Engineer: The target is a TerB family tellurite resistance protein from Myxococcota.

Target sequence: MQVRAVSSSDIELDAREWLVLAGLVRVMMHADGKVSVREHGLVGRLATRLGPALWTNLALAEIRLPDEAAVRSAAARVERPEARGLIRAVAEEVASADGIDDSERALLDWLDALWRE

Starting minibinder sequence: DYKERLRRKLERNGEEFFEALGVSPERAQELARRIVDDVMETLKDFSEEEIYEVVRRLKELLKGATSEQGIIFAGLFNPPENEDAYERFLRALQ

Predicted complex (target, then binder):
């Protein structure tokens, strides 16, 4: 009872929202310059759903949002409920890929408090 | 100008990639153009220097690609430098 169209292609993210999504993906993967085979598979599946812009924005986020503090600050500026929902869902999907650890859960809880409404 | 040269290079690489997979020339051109349009739209408001750096980092990200979309992007950005490894990855997709 899954609806694939609900998950991705009907929501257009703007540049700021894309960057926050990509930055959160990088943080949840614990990306530090190397990306595992498993992580490449996950990113590839996300890009198939969300669009190829994900690859470009991951590279851009490494420059523009180099650490978690920058990602958190950028996330605070995302206002659209649809964008918040998509970004939150993607962040949880990435965090859950190998089991959510404490830091990932804390970040998800922080996002929930930030975007509560 | 740099953005136009980048666009044409990526389109050419993408067409060659899809043709190597057996896609007709007309369909290969359409698929490549669609993907490249997305890349160039993402980069449209950035400076030449910043785009150059994004492309460099993207090439590094794609060196380990194993997914279909990652390998497609590697085909767009890195086809000439690693042809033997590229062929191995394409065969592994089958």
């Amino acid at each position: 009872m899954q609806v694939r169209a609900v998950s991705s292609s009907d929501i257009e993210l703007d540049a700021r929202e894309w960057l926050v999504l990509a930055g959160l993906v990088r943080v949840m993967m614990h990306a530090d310059g190397k990306v595992s085979v498993r992580e490449h598979g996950l990113v590839g599946r996300l890009a198939t759903r969300l669009g190829p812009a994900l690859w470009t924005n991951l590279a851009l986020a490494e420059i523009r949002l180099p650490d978690e503090a920058a990602v958190r600050s950028a996330a605070a500026r995302v206002e659209r409920p649809e964008a918040r929902g998509l970004i939150r869902a993607v962040a949880e999907e990435v965090a859950s890929a190998d089991g959510i650890d404490d830091s990932e859960r804390a970040l998800l809880d922080w996002l929930d408090a930030l975007w509560r409404e | 100008d740099y953005k136009e040269r980048l666009r044409r290079k990526l389109e050419r690489n993408g067409e060659e990639f899809f043709e190597a997979l057996g896609v007709s020339p007309e369909r290969a051109q359409e698929l490549a153009r669609r993907i490249v349009d997305d890349v160039m739209e993402t980069l449209k408001d950035f400076s030449e220097e910043e785009i150059y750096e994004v492309v460099r980092r993207l090439k590094e990200l794609l060196k380990g690609a194993t997914s279909e979309q990652g390998i497609i992007f590697a085909g767009l950005f890195n086809p000439p430098e690693n042809e033997d490894a590229y062929e191995r990855f394409l065969r592994a997709l089958q």

Analyst: All structures and binding effects here are computed predictions, not laboratory measurements.

Engineer: The first step gives the binder phenylalanine in place of Leu61, threonine in place of Ala65 and tyrosine in place of Phe73. Leu61 contacts target Val35, Trp55 and Leu58, with a backbone hydrogen bond to His40. Ala65 grazes that histidine, and Phe73 rests on target Pro52 and Trp55. What happens?

Analyst: The variant is inferior by the score, so the starting design stays. No reliable binding arrangement emerges. The larger side chains may crowd the interface, but none can be blamed individually.

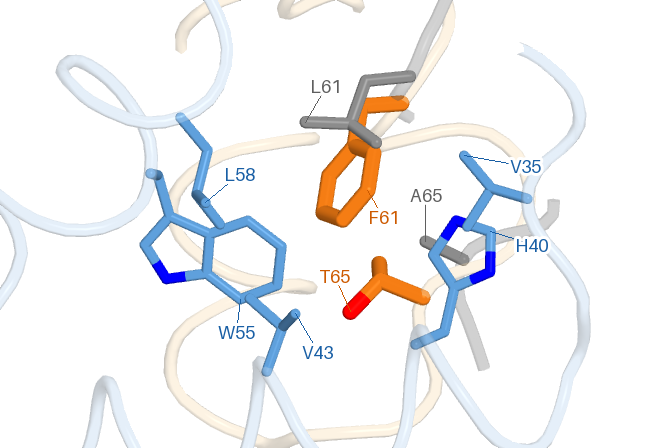
Phenylalanine in place of Leu61 and threonine in place of Ala65, with old side chains gray, new ones orange, and target residues including His40 and Trp55 blue. Here and below, any dashes link polar atoms that lie close in one sampled model; the description keeps to bonds found in a majority of the models.

Engineer: What about proline in place of Glu68, in the binder's fourth helix? The glutamate has no consistent target contact.

Analyst: That is expected to help, and it becomes the best design so far. Proline makes no consistent contact either, so contacts don't explain the gain. It may stiffen the start of the helix.

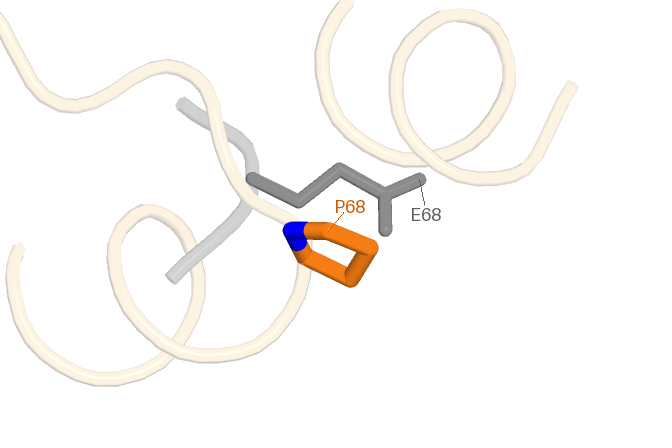
Proline in place of Glu68, with no target residue near enough to draw.

Engineer: Building on that, how does lysine in place of Ala65 fare? This loop alanine only brushes target His40.

Analyst: It is a large predicted loss, and alanine stays. The binder has no dependable placement. Possibly a positive charge is poorly accommodated beside target Val35 and His40.

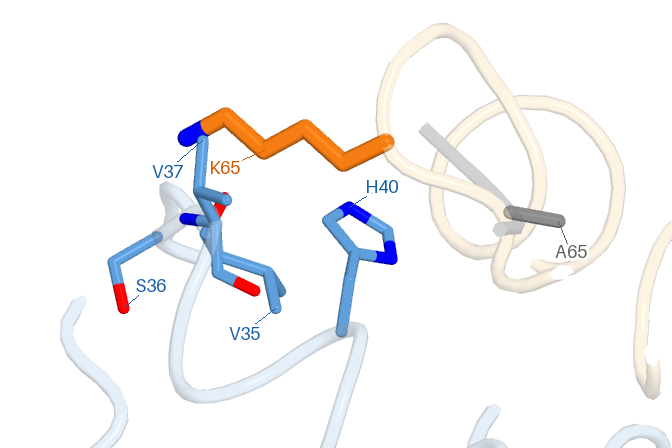
Lysine in place of Ala65, overlaid on the earlier design's pose near target Val35, Ser36, Val37 and His40.

Engineer: Next come valine in place of Thr42, in the second helix, and tyrosine in place of binder Leu58, in the third. Both old residues touch target Thr56, and the leucine also meets Trp55 and Ala59.

Analyst: This is expected to be a much weaker binder and is dropped. Its position on the target is uncertain. Tyrosine may be too bulky for the leucine's space, though the mutations aren't separated.

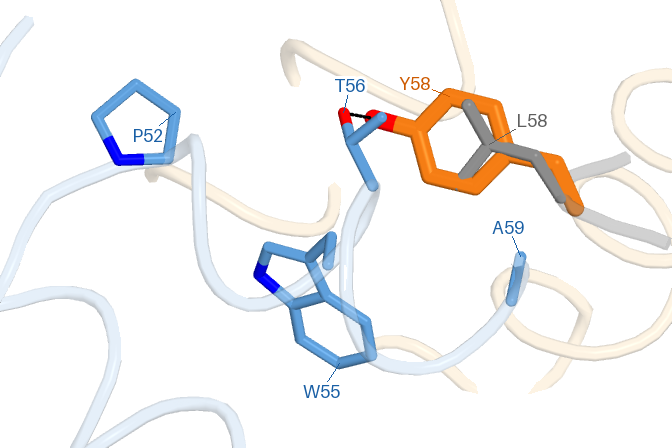
Tyrosine in place of binder Leu58, near target Trp55, Thr56 and Ala59.

Engineer: And serine in place of Ala65, the loop residue that skims target His40?

Analyst: It is expected to hurt and isn't kept. Serine only grazes target His40 and Trp55, so its hydroxyl may lose some contact with water without finding a hydrogen bond in return.

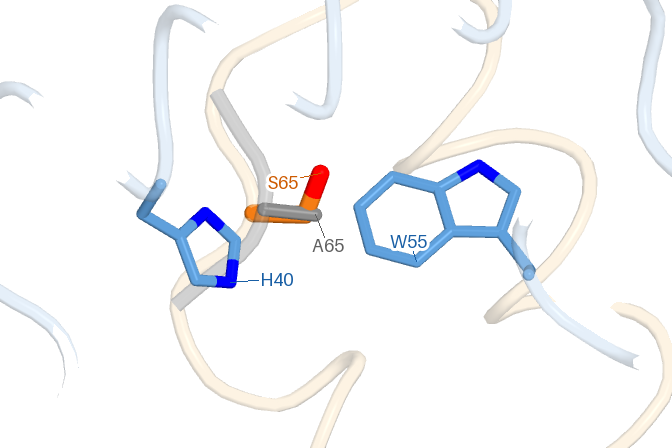
Serine in place of Ala65, beside target His40 and Trp55.

Engineer: Suppose that same serine comes with arginine in place of Glu50 and tyrosine in place of Arg57, both in the third helix. Glu50 forms a salt bridge with target Arg64, while Arg57 forms one with target Glu62 and leans on Ile63.

Analyst: The combination is far inferior by the score and is discarded. No trustworthy complex is predicted. Removing both charge pairs and setting arginine opposite arginine is a plausible cause, though the serine is also unfavorable alone.

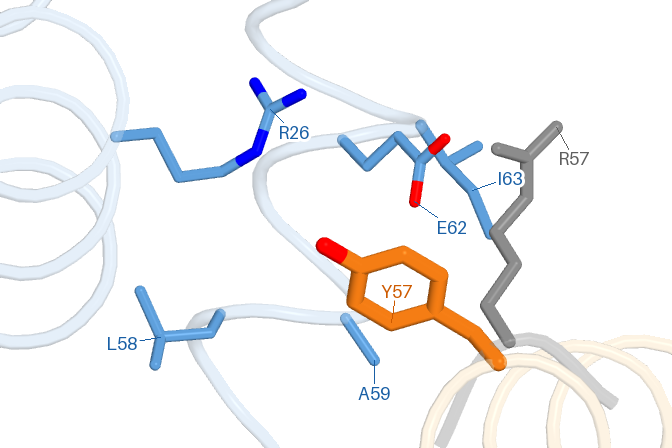
Tyrosine in place of Arg57, near target Ala59, Glu62 and Ile63.

Engineer: What does alanine in place of Leu61 do? This third-helix leucine lies against target Trp55 and Leu58, and its backbone bonds to His40.

Analyst: It brings a predicted loss, so leucine stays. The backbone hydrogen bond survives, but the side-chain packing disappears, and binder Leu58 loses target Thr56. That suggests the leucine's nonpolar bulk matters here.

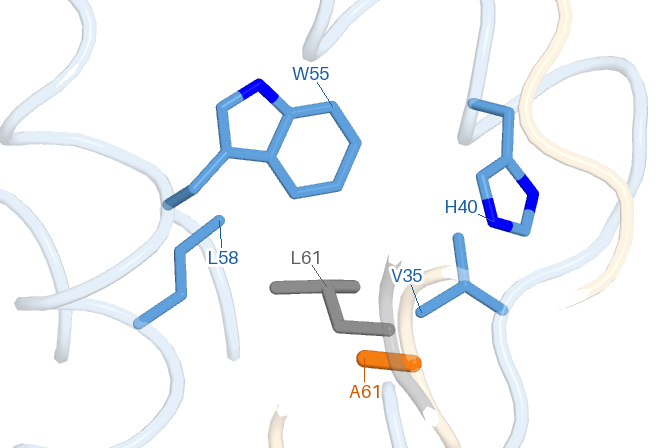
Alanine in place of Leu61, with target Val35, His40, Trp55 and Leu58.

Engineer: Now take histidine in place of Leu43 and glutamine in place of binder Leu58. Both leucines contact target Thr56, and the latter also Trp55 and Ala59.

Analyst: The pair is expected to hurt badly and is set aside. The prediction settles on no clear arrangement. Polar groups are costly to bury, which could apply to either mutation.

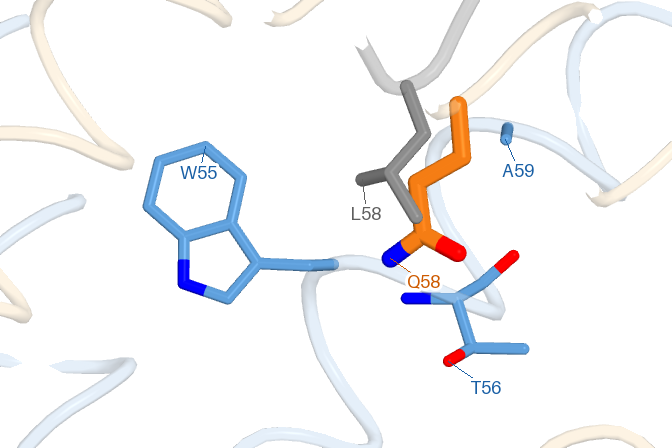
Glutamine in place of binder Leu58, facing target Trp55, Thr56 and Ala59.

Engineer: How about tyrosine in place of Asp38, glutamine in place of Arg57 and proline in place of Ala65? Asp38 and Ala65 lightly touch target Pro52 and His40, respectively. Arg57 pairs with target Glu62 and contacts Ile63.

Analyst: The predicted loss is large, and none is kept. With no credible placement, the cause is unclear. Glutamine cannot make the salt bridge, and proline might distort the loop.

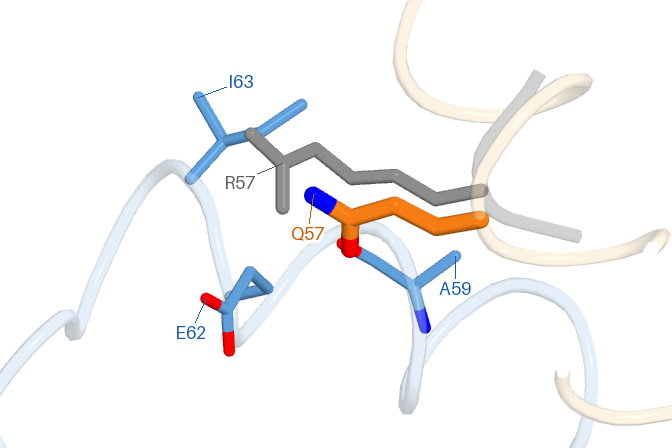
Glutamine in place of Arg57, near target Ala59, Glu62 and Ile63.

Engineer: What of glutamine in place of Asp38, where the second helix just reaches target Pro52?

Analyst: It is about level by the score, so aspartate stays. Glutamine lies more fully against Pro52, but that contact apparently adds little.

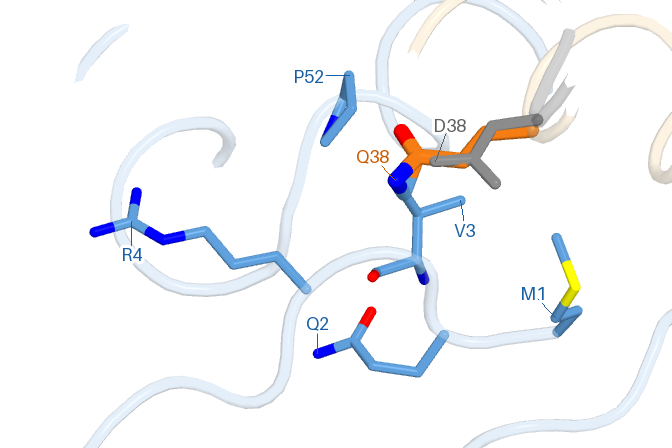
Glutamine in place of Asp38, with target Pro52 and Met1 through Arg4.

Engineer: And lysine in place of Arg57, which contacts target Glu62 and Ile63?

Analyst: Predicted binding is essentially unchanged, and arginine remains. Lysine preserves both contacts and the salt bridge. Binder Val54 also gains target Ile63, and binder Gln69 bonds to the backbone of target Ala47. Either long, positive side chain seems to serve.

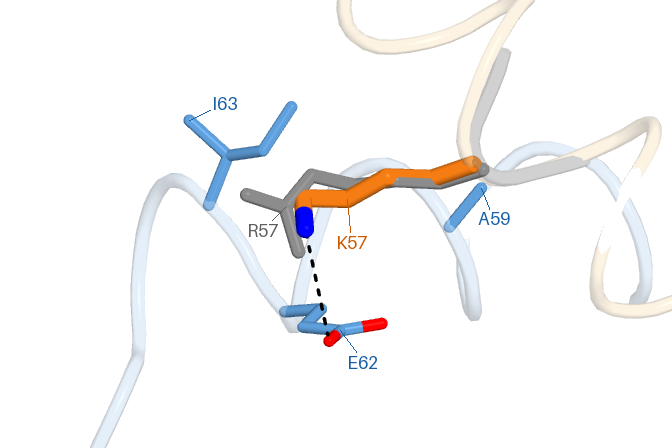
Lysine in place of Arg57, beside target Ala59, Glu62 and Ile63.

Engineer: The next step puts serine in place of Gln69, in the fourth helix. The glutamine brushes target Ala47, Thr48, Gly51 and Pro52.

Analyst: This is expected to be a stronger binder and becomes the best design so far. Serine hydrogen-bonds to target Trp55, although binder Leu58 loses target Thr56. A short side chain with a defined bond probably suits this spot better than a flexible one with glancing contacts.

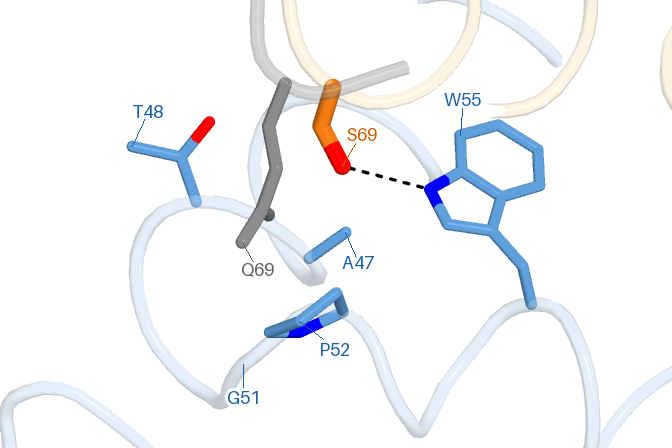
Serine in place of Gln69, near target Ala47, Pro52 and Trp55.

Engineer: From there, consider glutamate in place of Asp38, methionine in place of Ala65 and methionine in place of Phe73. On the target, Asp38 now meets Ala53, Ala65 grazes His40, and Phe73 covers Pro52 and Trp55.

Analyst: The trio is superior by the score, and all are carried forward. Glu38 and binder Ile35 contact target Pro52, both methionines meet target Trp55, and Met65 also rests on His40. Binder Leu61 loses target Val35 and its bond to His40. Flexible, nonpolar methionines may fit well around the tryptophan, but no mutation earns the credit alone.

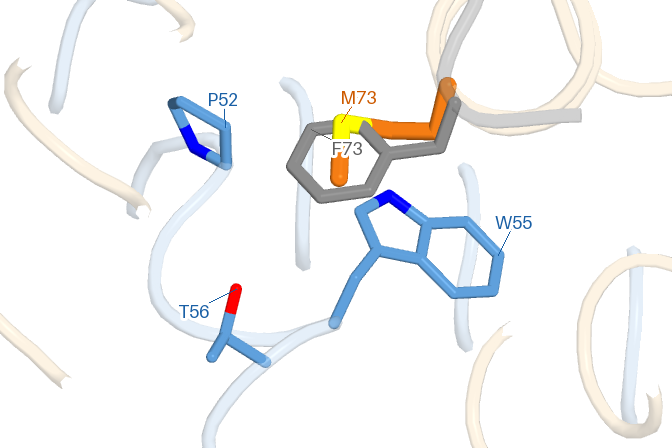
Methionine in place of Phe73, with target Pro52, Trp55 and Thr56.

Engineer: What about tyrosine in place of Phe89, in the binder's fifth helix? It has no lasting target contact.

Analyst: The result is about even by the score, so it isn't adopted. Tyrosine doesn't engage the target either, which probably explains why its hydroxyl matters little.

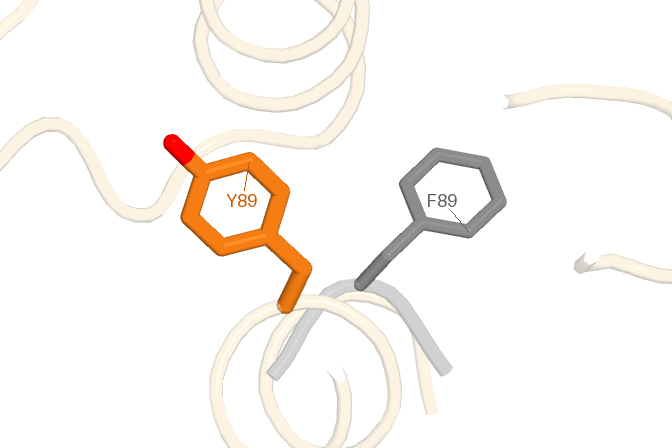
Tyrosine in place of Phe89, with the old binder overlaid on the new pose and no target residue close enough to show.

Engineer: And aspartate in place of Arg34? That second-helix arginine sits near another positive charge, target Arg4.

Analyst: It is expected to make little difference, and arginine stays. Aspartate removes the like-charge pairing but finds no stable partner, while binder Gly64 gains a backbone hydrogen bond to target His40. The repulsion may have been minor.

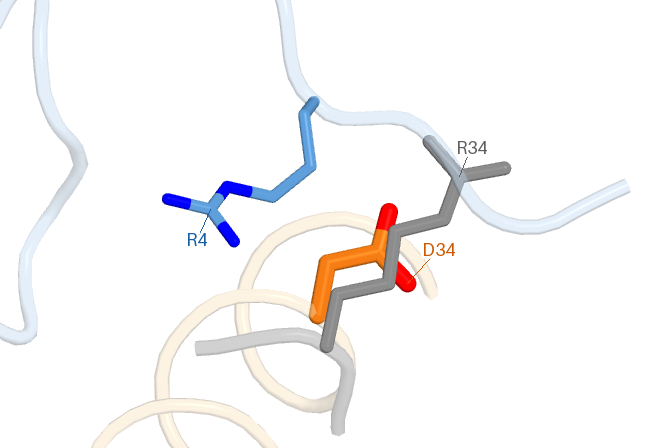
Aspartate in place of Arg34, near target Arg4.

Engineer: Next are valine in place of Thr42, serine in place of Gly70 and tyrosine in place of Phe89. Thr42 contacts target Thr56, Gly70 in the fourth helix skims target Trp55, and Phe89 has no regular partner.

Analyst: Together they give a predicted loss and are dropped. Valine touches target Ala53 and Thr56, serine presses against Trp55, and tyrosine stays unengaged. Since the tyrosine is neutral alone, serine crowding the tryptophan is one possibility, though it isn't isolated.

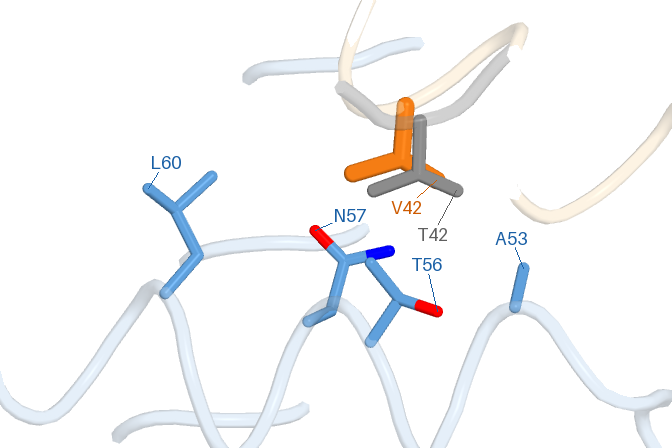
Valine in place of Thr42, with target Ala53, Thr56, Asn57 and Leu60.

Engineer: What if valine in place of Thr42 comes with proline in place of Phe46? The threonine meets target Thr56, and the phenylalanine, in a loop, lies on target Leu60 and Arg64.

Analyst: That is a predicted gain, making this the best design so far. Valine reaches target Ala53, Thr56 and Asn57, while proline keeps Leu60 but not Arg64. Proline may steady the loop and help seat the valine. Because valine also appears in losing combinations, its own contribution is uncertain.

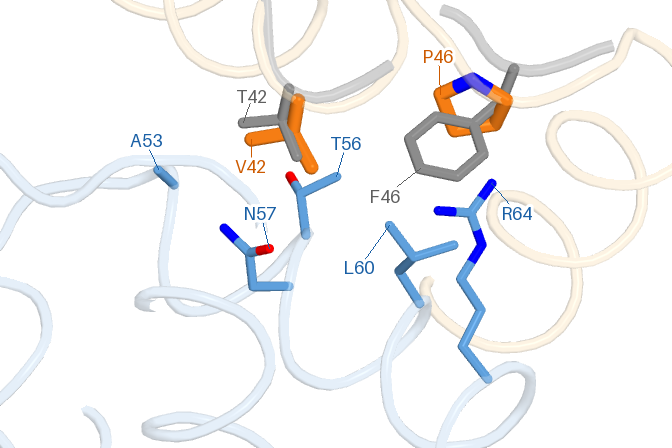
Valine in place of Thr42 and proline in place of Phe46, along target Ala53, Thr56, Asn57, Leu60 and Arg64.

Engineer: On that design, how do methionine in place of Glu53 and tryptophan in place of Ser69 fare? Glu53, in the third helix, touches target Ile63, and Ser69 bonds to target Trp55.

Analyst: The variant is expected to be a weaker binder and isn't kept. Methionine retains Ile63, while tryptophan trades the hydrogen bond for contact with target Ala47 and Pro52. Binder Val54 gains target Ala59 and Ile63, but binder Ile35 and Arg57 lose Pro52 and Ile63, respectively. The missing bond or a shift around the bulky ring could be responsible, though methionine may contribute.

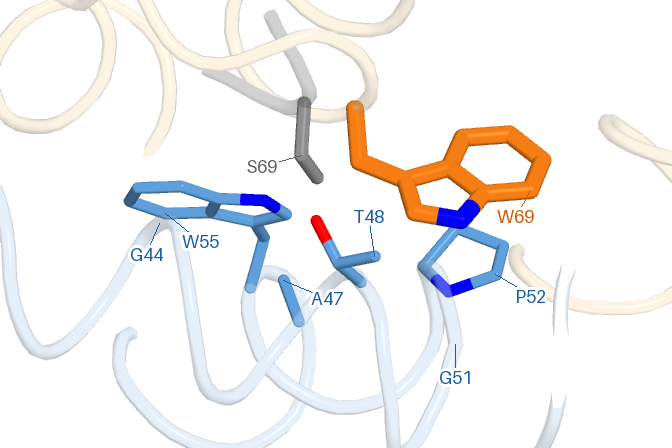
Tryptophan in place of Ser69, near target Ala47, Pro52 and Trp55.

Engineer: And glutamine in place of Val39, a second-helix residue in slight contact with target Thr56?

Analyst: It is roughly tied by the score, so valine stays. Glutamine hydrogen-bonds to Thr56. Binder Glu50 and Leu58 gain target Leu60 and Thr56, respectively, while binder Val42 loses Ala53. The new bond may only repay the cost of taking a polar group out of water.

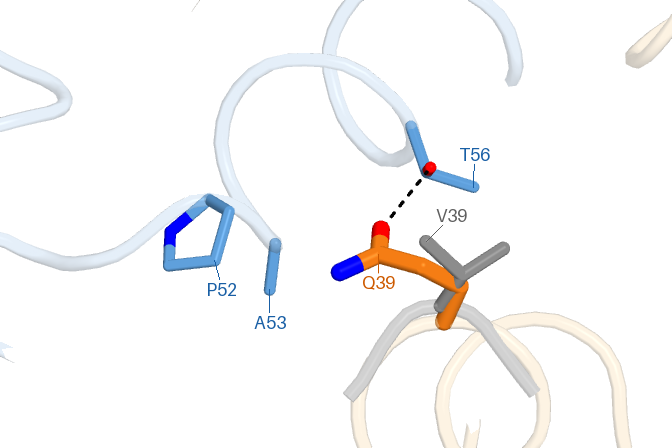
Glutamine in place of Val39, beside target Pro52, Ala53 and Thr56.

Engineer: Which design is best overall?

Analyst: It is the one carrying Glu38, Val42, Pro46, Met65, Pro68, Ser69 and Met73. It is far superior to the start by the score, and its interface is predicted with confidence.

Final sequence: DYKERLRRKLERNGEEFFEALGVSPERAQELARRIVDEVMEVLKDPSEEEIYEVVRRLKELLKGMTSPSGIIMAGLFNPPENEDAYERFLRALQ

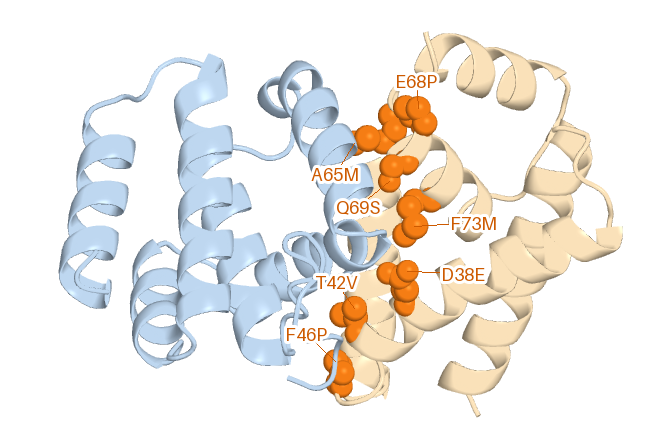
The whole final complex, with the target pale blue, the binder pale orange and side chains that differ from the start as orange spheres.

Engineer: So what does this target want from a binder?

Analyst: The predictions favor nonpolar side chains around target Trp55, supplied by binder Leu58, Leu61, Leu62, Met65 and Met73, plus a small hydrogen-bonding partner, Ser69. Binder Ile35, Val42, Leu43, Pro46 and Val54 extend that packing along the target helix from Pro52 to Leu60. Beyond it, they favor complementary charges: binder Glu50 opposite target Arg64, and arginine or lysine at binder position 57 opposite target Glu62. Proline at binder position 68 is expected to help without any steady contact.

They disfavor shrinking binder Leu61 to alanine and putting lysine or serine at position 65. On the weaker evidence of combined mutations, they also argue against tyrosine or glutamine at binder position 58, tryptophan at 69, serine at 70, and giving up the salt bridges.